# Antibody Fv variants against Streptomyces Immunity protein 50

The target is Immunity protein 50 from Streptomyces: MRDNYLRFPGFENVSLEDSYVLDIAVHPGVLTLKIDLLLLPGHPEYRDPLLGERACFRQATVVFSSVRDLHWAGQSVIKSAIDASGSVDFGSVDSLTRLDDSFKIEGDWGEINLRSDTPSLSIDPAPTT

The starting Fv, with each chain numbered sequentially, is: VH: QVQLQESGPGLVKPSETLSLTCTVSGFPVDFLSWHWVRQAPGKGLEWLGVIKPTGRTYYNTPFTSRLTISVDTSKNQFSLKLSSVTAADTAVYYCARSIQNVFDHWGQGTLVTVSS VL: EIVLTQSPDFQSVTPKEKVTITCRASQSVEFLLHWYQQKPDQSPKLLIKHADELESGIPSRFSGSGSGTDFTLTINSLEAEDAATYYCQQSDKRPWTFGQGTKLEIK

This is the structural model for those sequences.
């Protein structure tokens, strides 16, 4: 049975589905997603939004290590859009699920299937005023 | 204190377009995901579709040719248009917000009757 | 499309009794199964999210359990105000779908 990312260590009280993907990078053995990540009130890093802020977002990185058998349906369309405009709106992560060591990630940028270690989530330090 | 309120005509003629607006207060409509769900009289709930913060939409299969969901950030509203309606489209229409793919806030619902 | 089948469709119950409502999915939805309460002439209200997580402000007599294809909503000591229709809903795959509903009435 597939697990959802909400059951992965370090992914408690966040919402990938309501976050913004800023970049997706594929390197030998590594997949990274840079995310403007929505934190929920139960998260240790959560803070109430300040005046003028809408919700608690933090820049974060999702890292898959020991990556093999990576396939990205829709990658060529994304590369073409970046080449034409210099940037692209990646949208959100619609789902991130695991079956054993296989992961499936879906979003507006397509579908990535890979085998890897369970991903880690690294949240950037809060901005200083 | 997030609140959602549906508004629009309660009566629509067959073959015309059903048009509803959801006014959101206490939260910006360009964050999170915003849905339309309907309930025919005496029946269960039916998911119609969603608009994501990026502006992308996903519609339930029977509605892909008839349904448009859109957002107006200047008014903090999102809208439904359902074309070519029939009596089968008579229902209470709800707007709703989702977070982590669960509906945490619903509007009051508005009854739309399709009748000549 | 994932079909959610609730049991029972209707139940007449006595206050203070334990009530169990089941939801069976036609394929696995993992734990992305949620429960809503709908009273007459009202919008649905979230009770349980992600199979077993009680929503803030919901009485502790409500609980959820299950994963994969088989899920249960339990009301551990029914109160009169719990007379309502209960729906399960999955958000694992689009289109998102609801169970047909379970109506609870007070004897």
């Amino acid at each position: 049975m597939r697990d959802n990312y909400l059951r992965f260590p370090g992914f408690e009280n966040v919402s990938l589905e309501d976050s913004y993907v800023l970049d997706i990078a594929v390197h030998p053995g590594v997949l990274t997603l840079k995310i403007d990540l929505l934190l929920l009130p139960g998260h240790p890093e959560y803070r109430d939004p300040l005046l003028g802020e809408r919700a608690c977002f933090r820049q974060a990185t999702v890292v898959f290590s020991s990556v093999r058998d990576l396939h990205w349906a829709g990658q060529s369309v994304i590369k073409s859009a970046i080449d034409a405009s210099g940037s692209v709106d990646f949208g959100s992560v619609d789902s991130l699920t695991r079956l054993d060591d296989s992961f499936k990630i879906e979003g507006d940028w397509g579908e990535i299937n890979l085998r890897s270690d369970t991903p880690s989530l690294s949240i950037d330090p809060a901005p200083t005023t | 204190q997030v609140q959602l309120q549906e508004s629009g005509p309660g009566l629509v003629k067959p073959s015309e377009t059903l048009s509803l607006t959801c006014t959101v207060s206490g939260f910006p409509v360009d964050f999170l995901s915003w849905h339309w769900v309907r309930q025919a009289p005496g029946k269960g709930l039916e998911w119609l579709g969603v608009i994501k913060p990026t502006g992308r939409t996903y519609y339930n299969t029977p509605f892909t040719s008839r349904l448009t969901i859109s957002v107006d950030t200047s008014k903090n509203q999102f809208s439904l248009k359902l074309s070519s309606v029939t009596a089968a489209d008579t229902a209470v229409y709800y707007c709703a917000r989702s977070i982590q793919n669960v509906f945490d806030h619903w509007g009051q619902g508005t009854l739309v009757t399709v009748s000549s | 499309e994932i079909v959610l089948t609730q049991s029972p469709d209707f139940q007449s119950v006595t206050p203070k009794e334990k009530v169990t409502i089941t939801c069976r999915a036609s394929q696995s939805v993992e734990f992305l199964l949620h429960w809503y309460q709908q009273k007459p002439d009202q919008s649905p209200k979230l009770l349980i999210k992600h199979a077993d997580e009680l929503e803030s402000g919901i009485p502790s007599r409500f609980s959820g359990s299950g994963s994969g294809t088989d899920f249960t909503l339990t009301i551990n000591s029914l109160e009169a105000e719990d007379a309502a229709t209960y729906y399960c809903q999955q958000s694992d795959k689009r289109p998102w779908t609801f169970g047909q509903g379970t109506k609870l009435e007070i004897k």

Every structure and binding effect described here is computed rather than measured.

## The first loops of the heavy and light chains

The first candidate changes heavy phenylalanine 31 to valine in CDR-H1, and computed binding goes up. Valine rests against target Arg54 and Phe57 just as phenylalanine does, so those contacts need no aromatic ring. Nearby, heavy Lys52 gains a hydrogen bond to target Ser92 and heavy Pro53 meets target Asp18, while heavy Asp30 loses its salt bridge to target Arg54. The smaller side chain may let the neighbouring CDR-H2 settle more comfortably. This candidate becomes the template, the design on which further mutations are made.

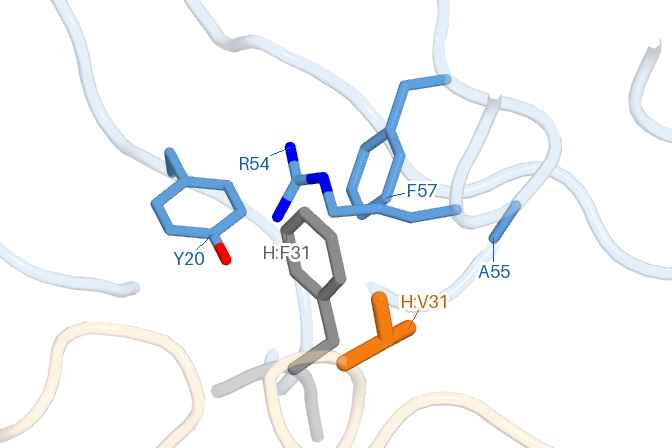
Heavy phenylalanine 31 to valine near target Arg54 and Phe57, with the old side chain gray, the new one orange and target residues blue. The close-ups each come from a single predicted structure, whose polar contacts are dashed; the text follows the consensus of the predictions, so the two can differ.

Mutating light serine 28 to glycine in CDR-L1 leaves computed binding about the same. Serine only grazes target Met1, and glycine makes no lasting contact, so the side chain seems to contribute little. The template keeps serine.

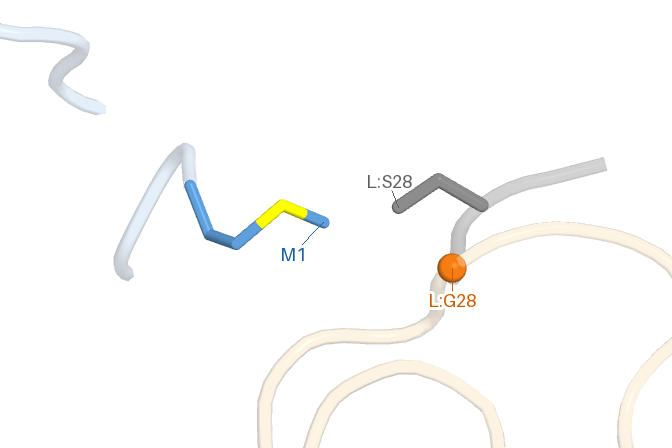
Light serine 28 to glycine, shown with target Met1.

Further along that loop comes light phenylalanine 31 to isoleucine, and computed binding holds level. The ring lies against target Asn4 and the helical residues Leu6 and Arg7, whereas isoleucine misses Leu6. Salt bridges appear from light Asp52 to target Arg7 and from heavy Asp30 to target Arg54, possibly offsetting the lost packing. Phenylalanine stays.

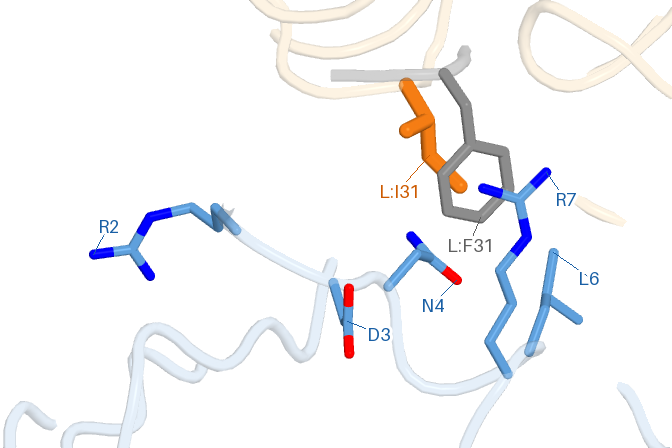
Light phenylalanine 31 to isoleucine beside target Asn4, Leu6 and Arg7.

## CDR-H2 and the charged positions of CDR-L3 and CDR-H1

With heavy proline 53 to histidine in CDR-H2, computed binding goes up. Proline touches target Asp18 and hydrogen bonds through its backbone to target Tyr20, but its side chain has no polar group. Histidine lies along target Asp18, Ser19 and Tyr20, where a loop runs into a strand, and hydrogen bonds to the backbone of Asp18 and Ser19. Heavy Asp30 meanwhile trades a backbone hydrogen bond with target Tyr20 for its salt bridge to target Arg54. The likely advantage is a compact ring that both packs and satisfies backbone polar groups. Heavy His53 joins the template.

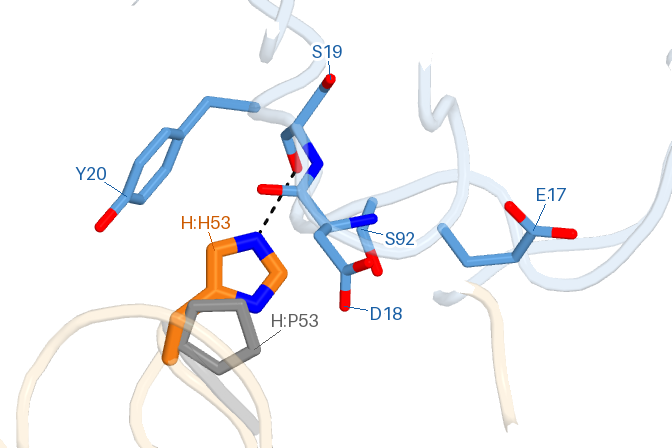
Heavy proline 53 to histidine alongside target Asp18, Ser19 and Tyr20.

The next candidate takes light lysine 93 to glutamate in CDR-L3, with no real change in computed binding. Lysine sits near the similarly charged target Lys104. Reversing the charge should relieve that repulsion, but glutamate finds no stable partner. Light Asp92 gains a salt bridge to target Arg2, while light Phe31 loses touch with target Asp3. Water may already screen the repulsion, leaving little to gain, and the mutation is not kept.

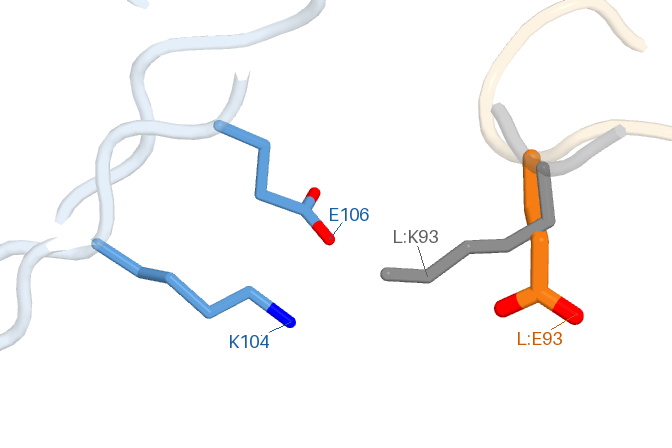
Light lysine 93 to glutamate, shown with target Lys104 and Glu106.

Computed binding is also steady after heavy aspartate 30 to glutamine in CDR-H1. Aspartate engages target Arg54 through packing, a backbone hydrogen bond and a salt bridge, and neutral glutamine retains only the packing. The charge pair thus appears to add little, perhaps because pulling charged groups away from water costs about as much as pairing them returns. The template retains aspartate.

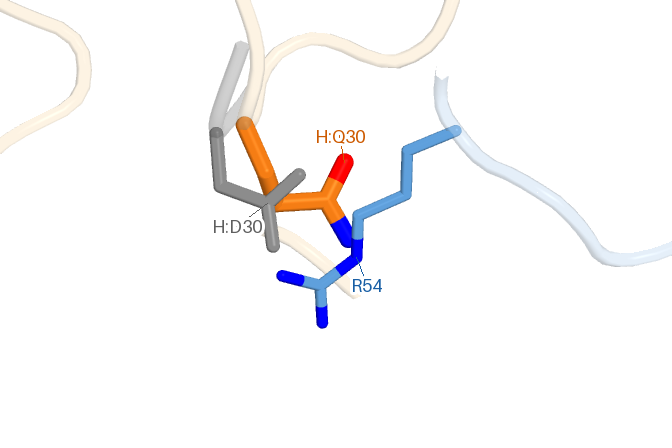
Heavy aspartate 30 to glutamine next to target Arg54.

Back in CDR-H2, heavy histidine 53 to arginine sends computed binding down. Arginine keeps the hydrogen bond to the backbone of target Asp18, forms a salt bridge with target Asp36 and touches target Phe57. However, it gives up the bond to target Ser19 and the packing along Asp18 to Tyr20. Target Arg54 also loses its salt bridge with heavy Asp30 and its contact with heavy Val31. New packing of heavy Phe27 on target Ala55 and heavy Ile99 on target Leu38 does not make up the difference. Taken with proline, this suggests that histidine's close fit matters more than length or charge, and histidine stays.

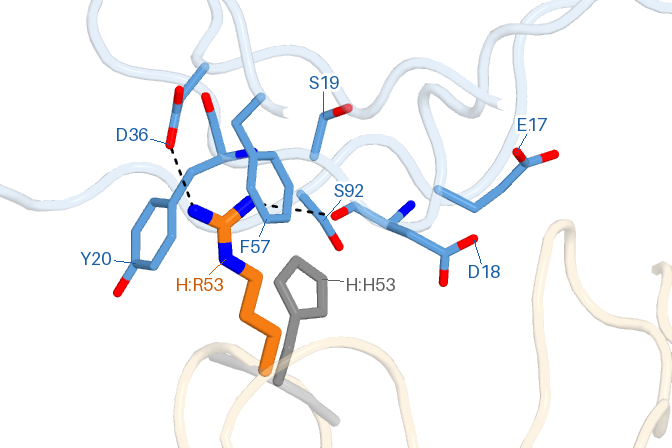
Heavy histidine 53 to arginine among target Asp18, Ser19, Tyr20, Asp36 and Phe57.

## CDR-H3 and the target's N-terminal region

Changing heavy glutamine 100 to isoleucine in CDR-H3 makes little difference to computed binding. Glutamine hydrogen bonds to the backbone of target Val14 and rests against target Ser15 and Leu40. Isoleucine cannot make that bond and packs against target Leu6 and Ser15, while heavy Arg56 picks up a salt bridge to target Asp89. Either residue bonds to target Asp18 through its own backbone. This looks like an even trade, and the template keeps glutamine.

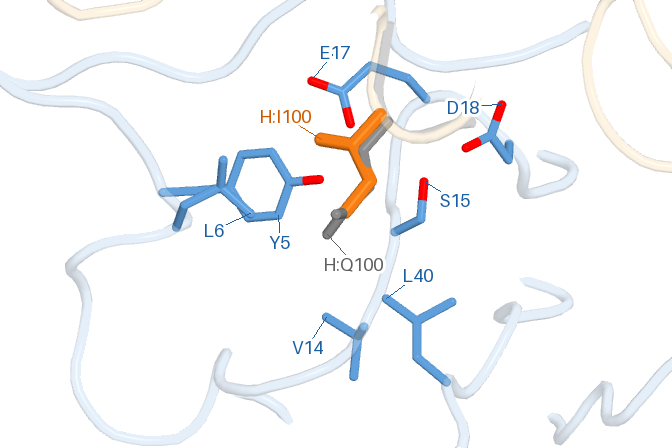
Heavy glutamine 100 to isoleucine with target Leu6, Val14, Ser15, Asp18 and Leu40.

In CDR-L1, the mutation of light glutamate 30 to isoleucine brings computed binding up. Glutamate contacts only target Arg2, with which it forms a salt bridge, whereas isoleucine spreads across target Arg2, Asp3 and Asn4. Broader packing may be the benefit, as may removing a negative charge near target Asp3.

The heavy chain's contacts shift too, so the cause need not be purely local. Heavy Lys52 swaps its hydrogen bond to target Ser92 for bonds to the backbone of target Glu17 and Val93. Heavy Tyr58 moves its hydrogen bond from target Asp108 to Asp94, and heavy Arg56 stops packing against Asp108. Light Ile30 is carried forward in the template.

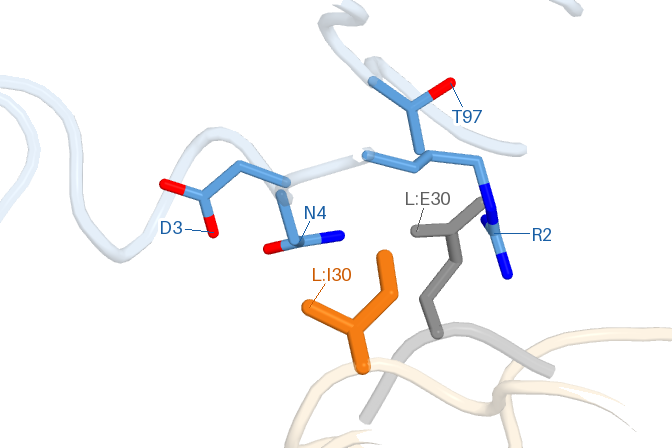
Light glutamate 30 to isoleucine beside target Arg2, Asp3 and Asn4.

For heavy isoleucine 99 to leucine in CDR-H3, computed binding barely moves. Isoleucine touches target Leu38 and Leu40, while the differently branched leucine reaches only Leu40. Either shape seems adequate for this hydrophobic patch, and isoleucine remains.

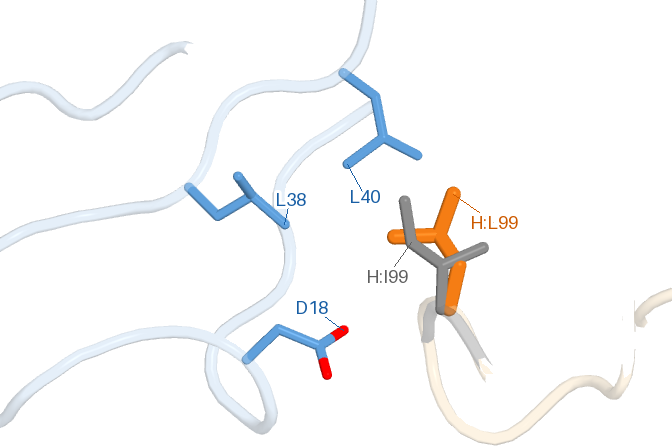
Heavy isoleucine 99 to leucine near target Leu38 and Leu40.

## The edge of CDR-H1 and the light-chain loops

The candidate with heavy phenylalanine 27 to aspartate in CDR-H1 shows essentially unchanged computed binding. Phenylalanine only brushes target Arg54, and aspartate forms no steady contact despite its complementary charge. Heavy Val31 loses contact with target Phe57, and heavy Ile99 with target Leu38, at no evident cost. The template is left as it is.

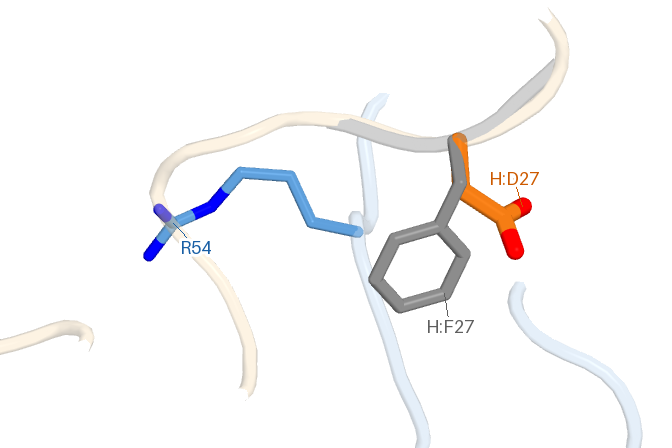
Heavy phenylalanine 27 to aspartate, shown with target Arg54.

Trimming light isoleucine 30 to valine keeps computed binding about where it is. Valine still covers target Arg2 and Asp3 but falls short of Asn4, and heavy Gln100 loses a contact with target Leu6. Reaching Asn4 is therefore unlikely to explain isoleucine's advantage over glutamate. An uncharged, branched side chain against target Arg2 and Asp3 is a more consistent explanation. Isoleucine is retained.

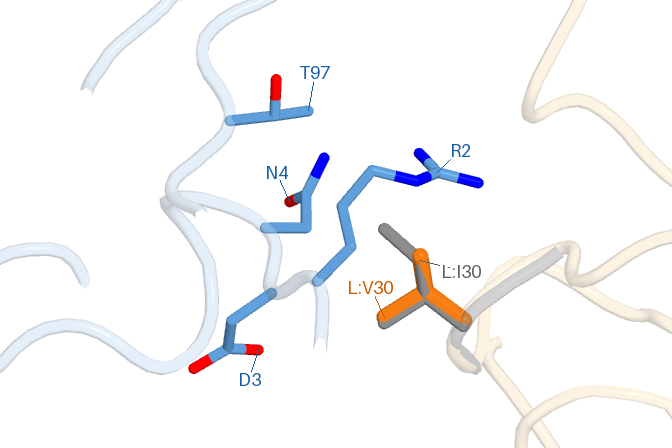
Light isoleucine 30 to valine alongside target Arg2, Asp3 and Asn4.

Also in CDR-L1, light leucine 32 to methionine gives no appreciable shift in computed binding. Leucine sits against target Asn4, which the more flexible methionine only skims, again suggesting that some packing on Asn4 is dispensable. Leucine stays.

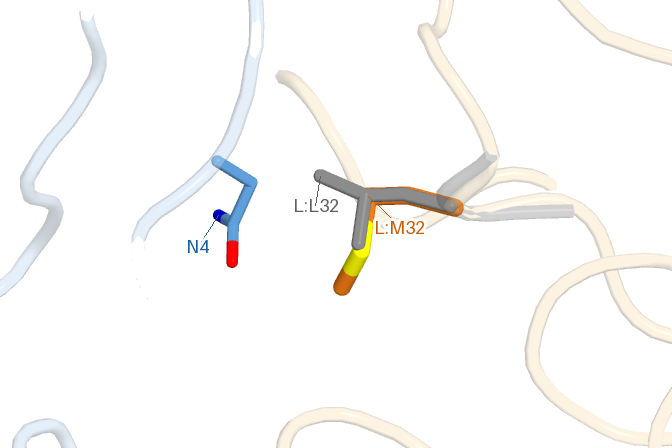
Light leucine 32 to methionine next to target Asn4.

Light lysine 93 to glutamate returns on the template that now carries light Ile30, and computed binding stays flat. Here the positive charge near the lysine is target Arg2, and glutamate again makes no persistent contact. Removing a like-charge neighbour seems insufficient in either setting, so lysine remains.

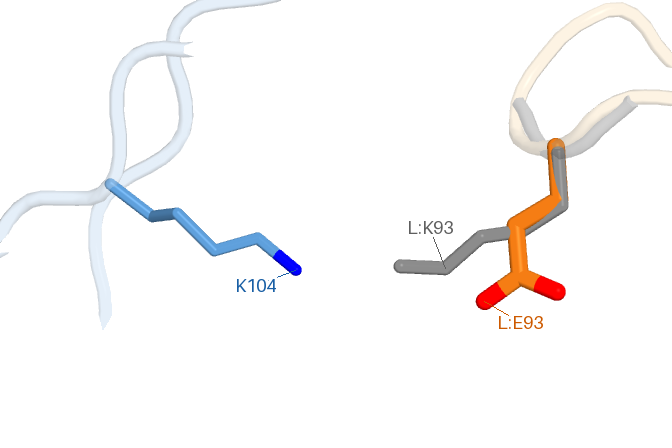
Light lysine 93 to glutamate, shown with target Lys104.

## The interface as a whole

The best design combines heavy Val31, heavy His53 and light Ile30, and its computed binding is far above that of the starting Fv.

Its sequence is: VH: QVQLQESGPGLVKPSETLSLTCTVSGFPVDVLSWHWVRQAPGKGLEWLGVIKHTGRTYYNTPFTSRLTISVDTSKNQFSLKLSSVTAADTAVYYCARSIQNVFDHWGQGTLVTVSS VL: EIVLTQSPDFQSVTPKEKVTITCRASQSVIFLLHWYQQKPDQSPKLLIKHADELESGIPSRFSGSGSGTDFTLTINSLEAEDAATYYCQQSDKRPWTFGQGTKLEIK

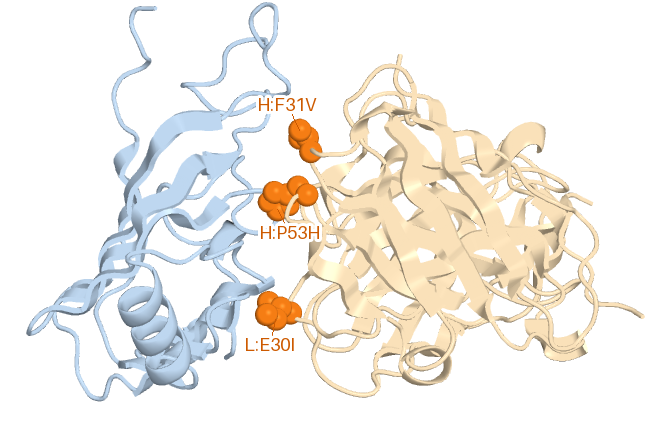
The whole final complex, with the target pale blue, the binder pale orange and the side chains that differ from the start as orange spheres.

In this confidently predicted interface, heavy Leu32, Lys52, His53, Thr54 and Gln100 gather around the target stretch from Val14 to Tyr20. CDR-H1 covers target Arg54 and Phe57, heavy Ile99 meets target Leu38 and Leu40, and CDR-L1 lies along the target's N-terminal region. Heavy Lys52 and light Arg94 pair with target Asp94, and heavy Arg56 with target Asp108, although no candidate tests those salt bridges directly.

The predictions favor histidine at heavy 53, where it can both pack and bond to the target backbone, a compact valine at heavy 31, and a branched hydrophobic residue, isoleucine or valine, at light 30. They tolerate leucine at heavy 99 and isoleucine at heavy 100 or light 31. They argue against proline or arginine at heavy 53, phenylalanine at heavy 31 and glutamate at light 30. At the positions tested, a close local fit does more for predicted binding than adding a salt bridge or removing a nearby like charge.